Side-chain choices for a minibinder against a DUF4157 domain-containing protein

This site asks a binder to cover nonpolar surface while also satisfying exposed backbone groups and nearby charges. The target, a DUF4157 domain-containing protein from unclassified Chloroflexota, presents helices bearing alanine and leucine beside loops rich in glycine and proline, with arginines and aspartates scattered among them. All structures and binding outcomes described here are computed predictions, and experiments might show something different.

The target sequence, which may be one domain of the protein, is: MRVIRYCGRERLPGGERIWRRLALRAGFAGTLCVFGYGVGGRPGGEQRKAERTGELGGIGLADYEPGLIRVWLPCACQAADLDPDQLAAEGSDPLSSFAHELGHHVQHRRRGAYWNEAVAERYGRLLLRELS

The starting design, a 70-residue minibinder, is: PANLPPEAFHLLFWAAYIGAYETSPKALRLVIESDASEEVRRKAQEALDKVEKGDEKPSDVVSDFIESIF

Folding the sequences together gives this model.
Amino acid sequence: MRVIRYCGRERLPGGERIWRRLALRAGFAGTLCVFGYGVGGRPGGEQRKAERTGELGGIGLADYEPGLIRVWLPCACQAADLDPDQLAAEGSDPLSSFAHELGHHVQHRRRGAYWNEAVAERYGRLLLRELS
Amino acid sequence: PANLPPEAFHLLFWAAYIGAYETSPKALRLVIESDASEEVRRKAQEALDKVEKGDEKPSDVVSDFIESIF
Repeated sequence: MRVIRYCGRERLPGGERIWRRLALRAGFAGTLCVFGYGVGGRPGGEQRKAERTGELGGIGLADYEPGLIRVWLPCACQAADLDPDQLAAEGSDPLSSFAHELGHHVQHRRRGAYWNEAVAERYGRLLLRELS
Repeated sequence: PANLPPEAFHLLFWAAYIGAYETSPKALRLVIESDASEEVRRKAQEALDKVEKGDEKPSDVVSDFIESIF
């Protein structure tokens, strides 16, 4: 997996090694692009969806295309209004969002289609269980 | 896995990103008070001591802890 960062040099949460290990388990050899808000843009409908669901901010924002995963991680100052306790209770975190997109990749490899969110989430959870 | 409760797992990754002074100690205490192995709980206590000492960025301390147990 190639990692490209557009919004500074911040460490991936938990370290790049764990992100690469999930990608390897999913068989994802493509590109991970890491953006902040206002850099690299958001998909228009995905940007509006994230704004309406606000509690995830740009951190829960990710998308998948064959060979490409994009993740939006705003700077800490832009994330200051997040409620980590509420987000954690909802089963949300930055690595789990990436695992969900890898779930789309697994779906694509096995079924040729990749758009089913429930299937992607199930594969993502299986990937996370295999960490250790 | 490191046998973490789901809430601790999620909060650790938020703490590793946000690094808010309250989030990092809370996430590490959840691990210390959990059914995780003695080694994992000991490493969480070491990380908590570093965060409370205040010489290191909390998100980096939490990321180092995560790397040590995964």

Each trial alters the parent sequence, meaning the best design so far, and is compared with it.

In trial 1, H10R is predicted to diminish binding. H10, in the binder's first helix, rests against target A88 and G91 and hydrogen bonds to target D93. Arginine still touches A88 and bonds to its backbone, but gives up G91 and D93, and binder W14 and K26 also lose some packing. The longer side chain seems poorly placed to use D93 despite its complementary charge.

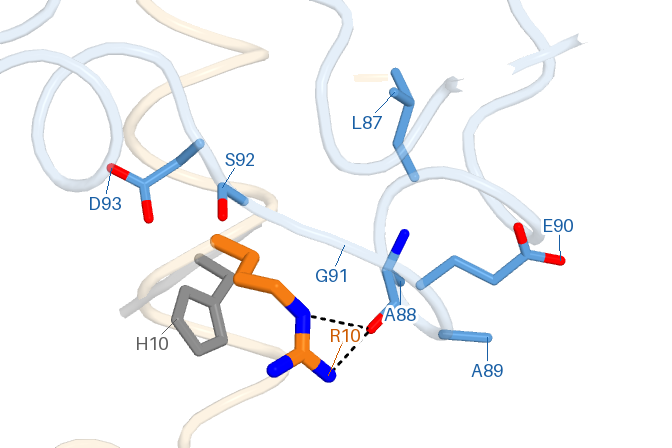
H10R is shown near target A88, G91 and D93, with the old side chain gray, the new one orange and target residues blue. These views use one predicted model apiece and draw its polar contacts as dashes; the text follows the consensus of the predictions, so the two can differ.

Trial 2 makes A16Y, which is expected to reduce affinity greatly. The alanine's methyl group, on the first helix, lies against target P13. The variant cannot be placed reliably on the target, so its contacts are unknown, but a tyrosine ring plausibly needs more room than this loop allows.

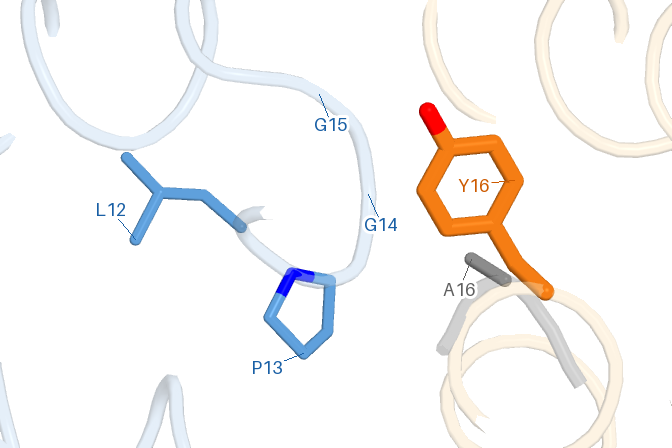
A16Y is shown beside target L12, P13, G14 and G15.

Trial 3 combines H10R, L11F, Y17F and S63D, and the design is predicted to bind far more weakly. In the parent sequence, L11 covers target P84 and A88, while H10, Y17 and S63 hydrogen bond to target D93, the P74 backbone and the G14 backbone, respectively. No dependable bound structure emerges. Phenylalanine lacks tyrosine's hydroxyl and aspartate normally cannot donate a hydrogen bond, so lost backbone bonds may add to the cost already seen for H10R.

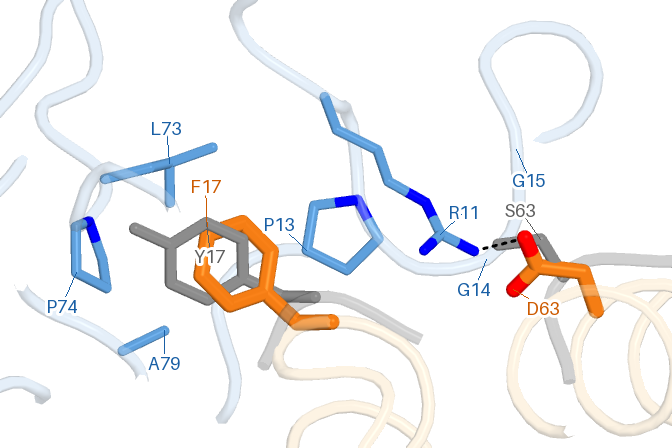
Y17F and S63D are shown with target R11, P13, G14, L73 and P74.

With L11A in trial 4, predicted binding is reduced. Leucine extends from the first helix to target P84 and A88, whereas alanine offers only a methyl group. The variant's position on the target is uncertain, so a loss of nonpolar coverage is a likely explanation rather than a modelled one.

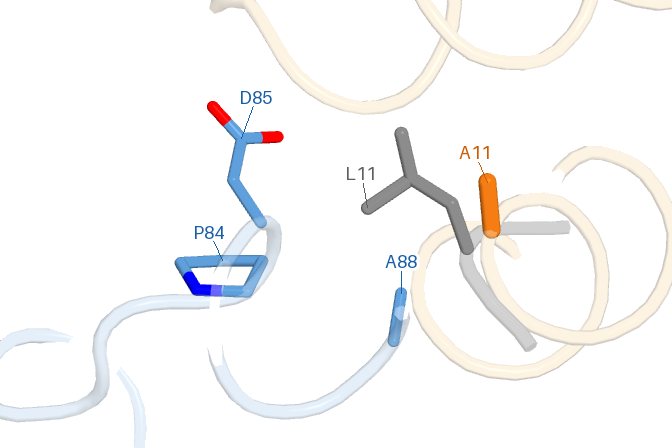
L11A is shown facing target P84, D85 and A88.

Trial 5 introduces P1W, L11F, I66N and F70L, which together are predicted to diminish binding sharply. Binder P1 only grazes target S132, but L11 meets target P84 and A88, I66 lies on target G14, and the terminal F70 contacts target I18 and L131. Reshaping or removing several nonpolar contacts could explain the loss, although there is no reliable complex and no single substitution can be blamed.

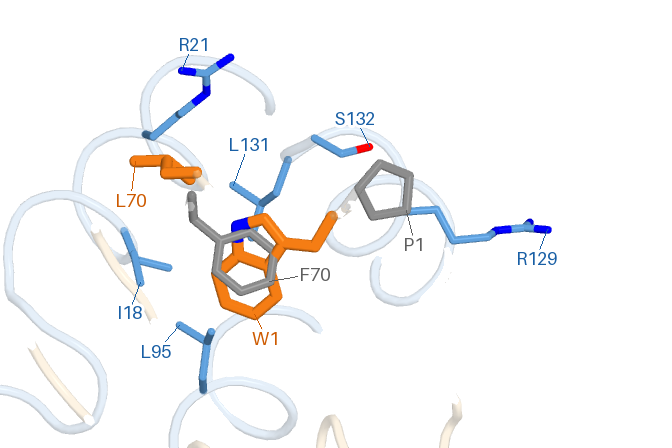
F70L and P1W are shown with target I18, R21, L131 and S132.

In trial 6, F9R with S63D is expected to reduce affinity greatly. Binder F9 sits on the first helix at the edge of a largely nonpolar patch that includes target L95, L128 and L131. S63, on the fourth helix, bonds to the target G14 backbone. The new contacts cannot be assigned, but either new charge might be costly to withdraw from water in these surroundings.

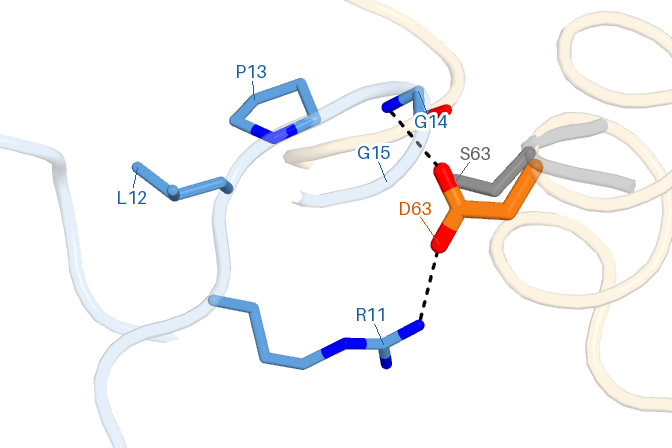
S63D is shown beside the target loop from R11 to G15.

Trial 7 brings together F13Y, T23V, D64W and I66Y, and predicted binding is much reduced. Binder F13 nestles among target P13, G14, I18, D93 and L95. T23 touches target P84, D64 forms a salt bridge with target R11, and I66 covers target G14. Removing that charge and adding bulk near the loop are both plausible causes, which this trial, lacking a trustworthy bound arrangement, cannot separate.

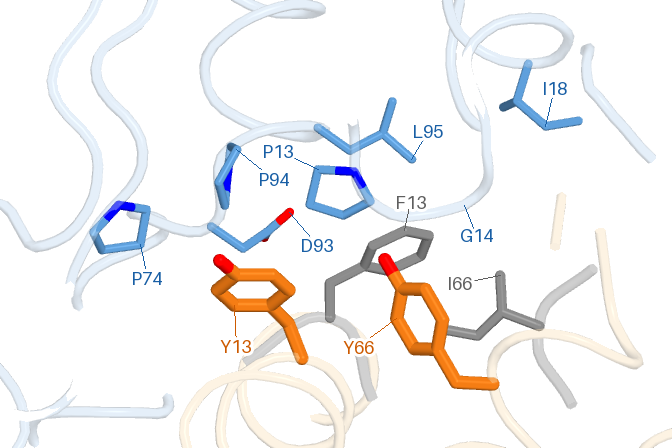
F13Y and I66Y are shown with target P13, G14, I18, D93 and L95.

Trial 8 pairs P1S with S63N and is predicted to boost binding. Binder residue 1 remains only marginally in contact with target S132. N63 keeps serine's contact with target R11 and its bond to the G14 backbone, though it no longer packs against G14. An amide may make that bond with better geometry, but the contacts do not explain the gain. Both substitutions enter the parent sequence.

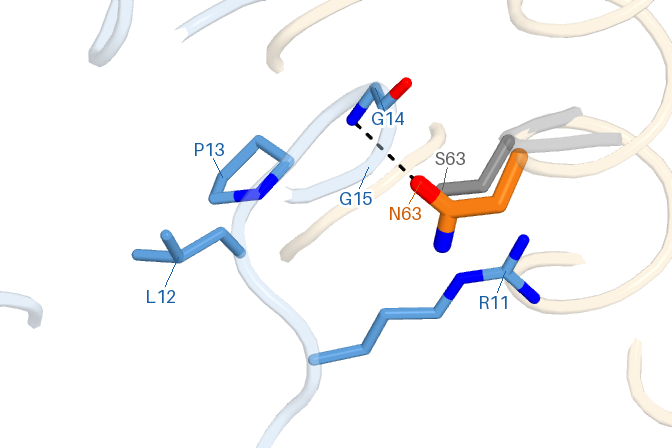
S63N is shown with target R11, P13, G14 and G15.

In trial 9, Y17H is expected to enhance affinity. The tyrosine, on the first helix, touches target E10, P13, L73 and P74 and bonds to the backbones of L73 and P74. Histidine retains the packing against P13, L73 and P74 and the bond to P74. Since it adds no contact, the reason is unclear, though a smaller polar ring may fit with less strain. H17 is carried forward.

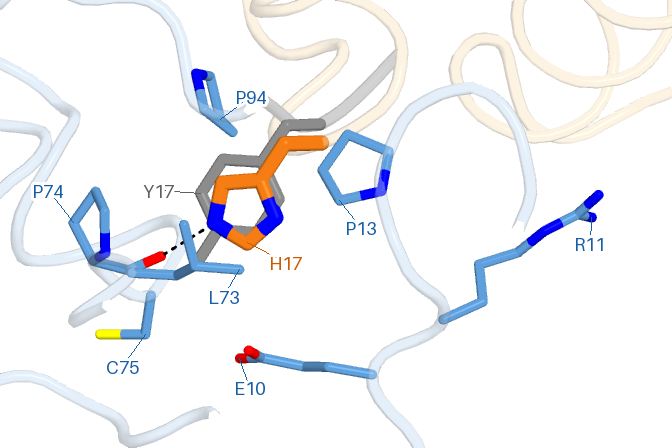
Y17H is shown among target E10, P13, L73 and P74.

Trial 10 makes F13I, and the design is predicted to bind more tightly. Isoleucine keeps the ring's contacts with target P13, D93 and L95 but leaves G14. Along the same helix, binder W14 gains target A79, binder I18 gains target A80, and the H17 backbone bonds to target R9, while binder F9 and H10 lose target L128 and E90, respectively. The smaller side chain may let the helix settle differently. I13 is retained.

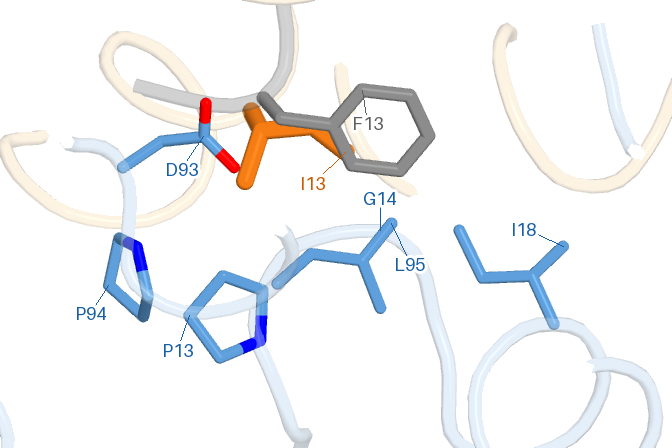
F13I is shown with target P13, G14, D93 and L95.

With P6L, E7P, T23V and P25K in trial 11, predicted binding is improved. Near the start of the first helix, L6 lies against target L128 and R129, where proline only brushed target A88, and P7 keeps glutamate's contact with A88. In the second helix, V23 grazes target P84 and K25 finds no lasting partner. The binder L4 backbone also gains a bond to target S132, and binder F9 reaches target I18. The added packing is a plausible source of the gain, though no substitution is isolated. All four are kept.

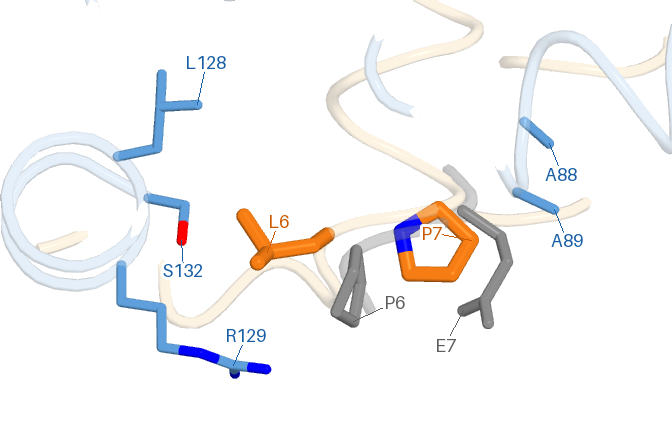
P6L and E7P are shown with target A88, L128, R129 and S132.

Trial 12 combines P7V, H10Y, H17M and D60Y and is predicted to diminish binding. Y10 touches target G91 but lacks the bonds that H10 now makes to target D93 and S96. M17 packs among target P13, L73, P74 and P94 without histidine's bonds to target R9 and the P74 backbone. Contacts at binder positions 7 and 60 stay the same, but binder D64 loses its salt bridge with target R11. New packing apparently fails to repay the lost polar interactions.

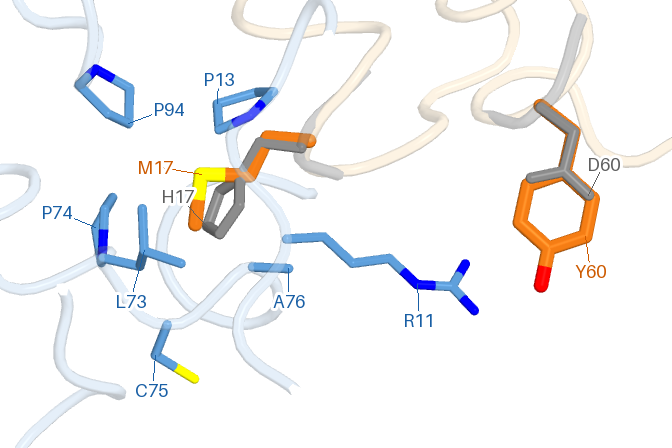
H17M and D60Y are shown with target R11, P13, L73, P74 and P94.

In trial 13, the design carrying S1D and F70D is predicted to bind far more weakly. D1 makes a backbone-to-backbone bond with target L131, and D70 forms a salt bridge with target R21. However, the packing of F70 against target I18, L131 and S132 disappears. An ion pair at the chain's end may be a poor exchange for aromatic coverage, although S1D could share responsibility.

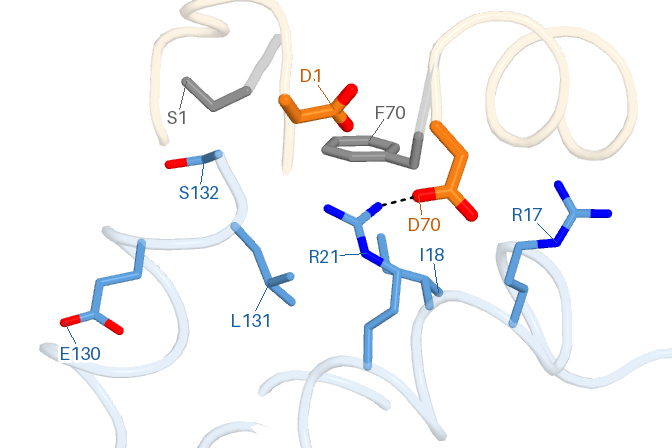
F70D and S1D are shown with target R17, I18, R21, L131 and S132.

Trial 14 makes L11V, which is expected to reduce affinity. Valine keeps target A88 but touches L87 in place of P84. Despite some new packing elsewhere, binder N3, F9 and I18 lose their contacts with target S132, I18 and A80, respectively. Taken with L11A, this suggests that the position needs leucine's reach as well as its nonpolar character.

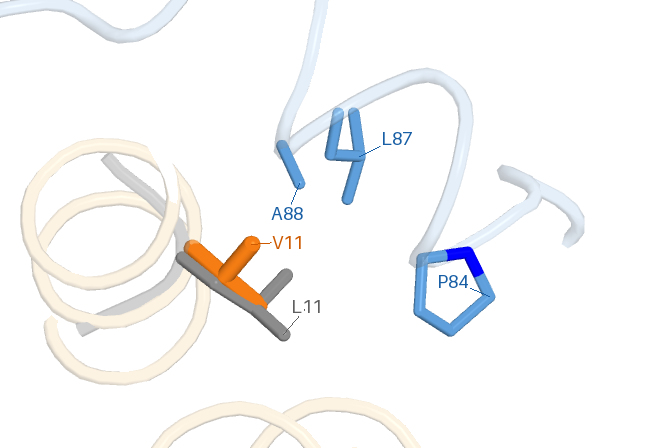
L11V is shown facing target P84, L87 and A88.

With N63L in trial 15, predicted binding is reduced. Leucine rests on target G14 but gives up the bond to its backbone and the contact with target R11, and binder A16 loses target P13. Serine and asparagine both make that bond, so this loop appears to prefer a hydrogen bond donor.

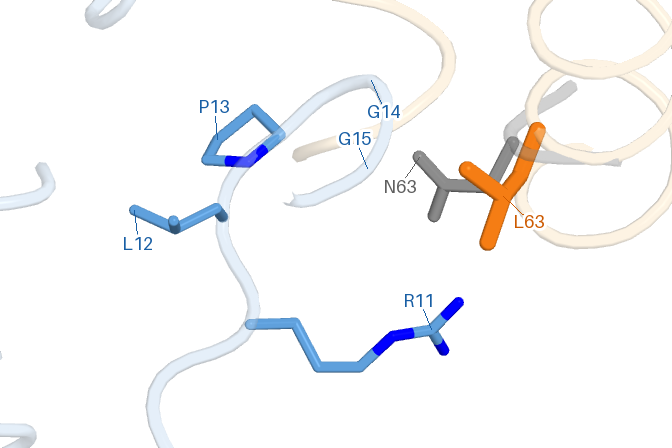
N63L is shown beside target R11, P13, G14 and G15.

In trial 16, H10T is predicted to diminish binding. Threonine still touches target G91 and bonds to D93, but it loses the A88 contact and the S96 bond. Histidine seems better shaped than the other residues tried here to combine packing with these polar interactions.

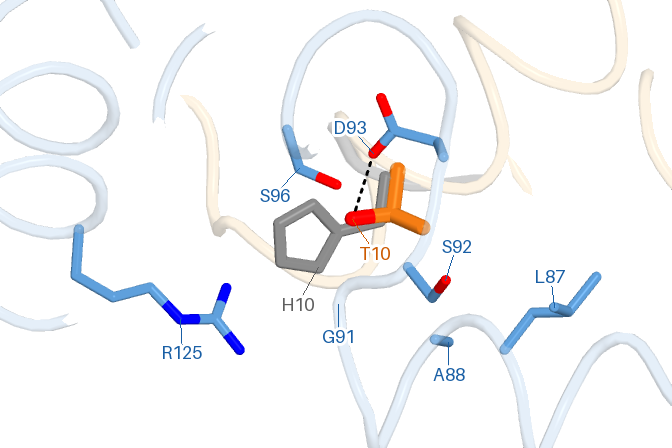
H10T is shown with target A88, G91, D93 and S96.

The best design overall comes from trial 11 and carries P1S, P6L, E7P, F13I, Y17H, T23V, P25K and S63N. It is predicted to bind far more tightly than the starting design, and its interface is modelled with confidence.

Its sequence is: SANLPLPAFHLLIWAAHIGAYEVSKKALRLVIESDASEEVRRKAQEALDKVEKGDEKPSDVVNDFIESIF

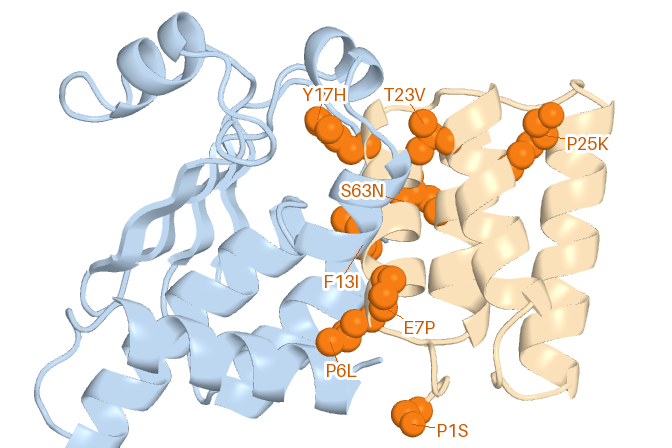
The whole final complex is shown with the target pale blue, the binder pale orange and side chains that differ from the start as orange spheres.

The predictions favor an interface carried mainly by the binder's first helix. Histidine suits position 10, bonding to target D93 and S96, and position 17, bonding to target R9 and the P74 backbone. Between them, size appears to matter: leucine at 11 reaches target P84 and A88, while isoleucine at 13 and alanine at 16 fit against target P13. Binder L6, F9, W14 and I18 extend the modelled packing, although none is tested alone.

At the other end of the binder, the predictions favor a donor such as asparagine at 63 for the target G14 backbone. The best design also keeps acidic D64 and E67 beside target R11 and aromatic F70 over target I18 and L131, on less direct evidence. The clearest things to avoid are a bulky ring at 16, a shorter side chain at 11, arginine or threonine at 10, and leucine at 63. Combined substitutions also caution against new charges at 9, 63 and 70, and against giving up side-chain hydrogen bonding at 17.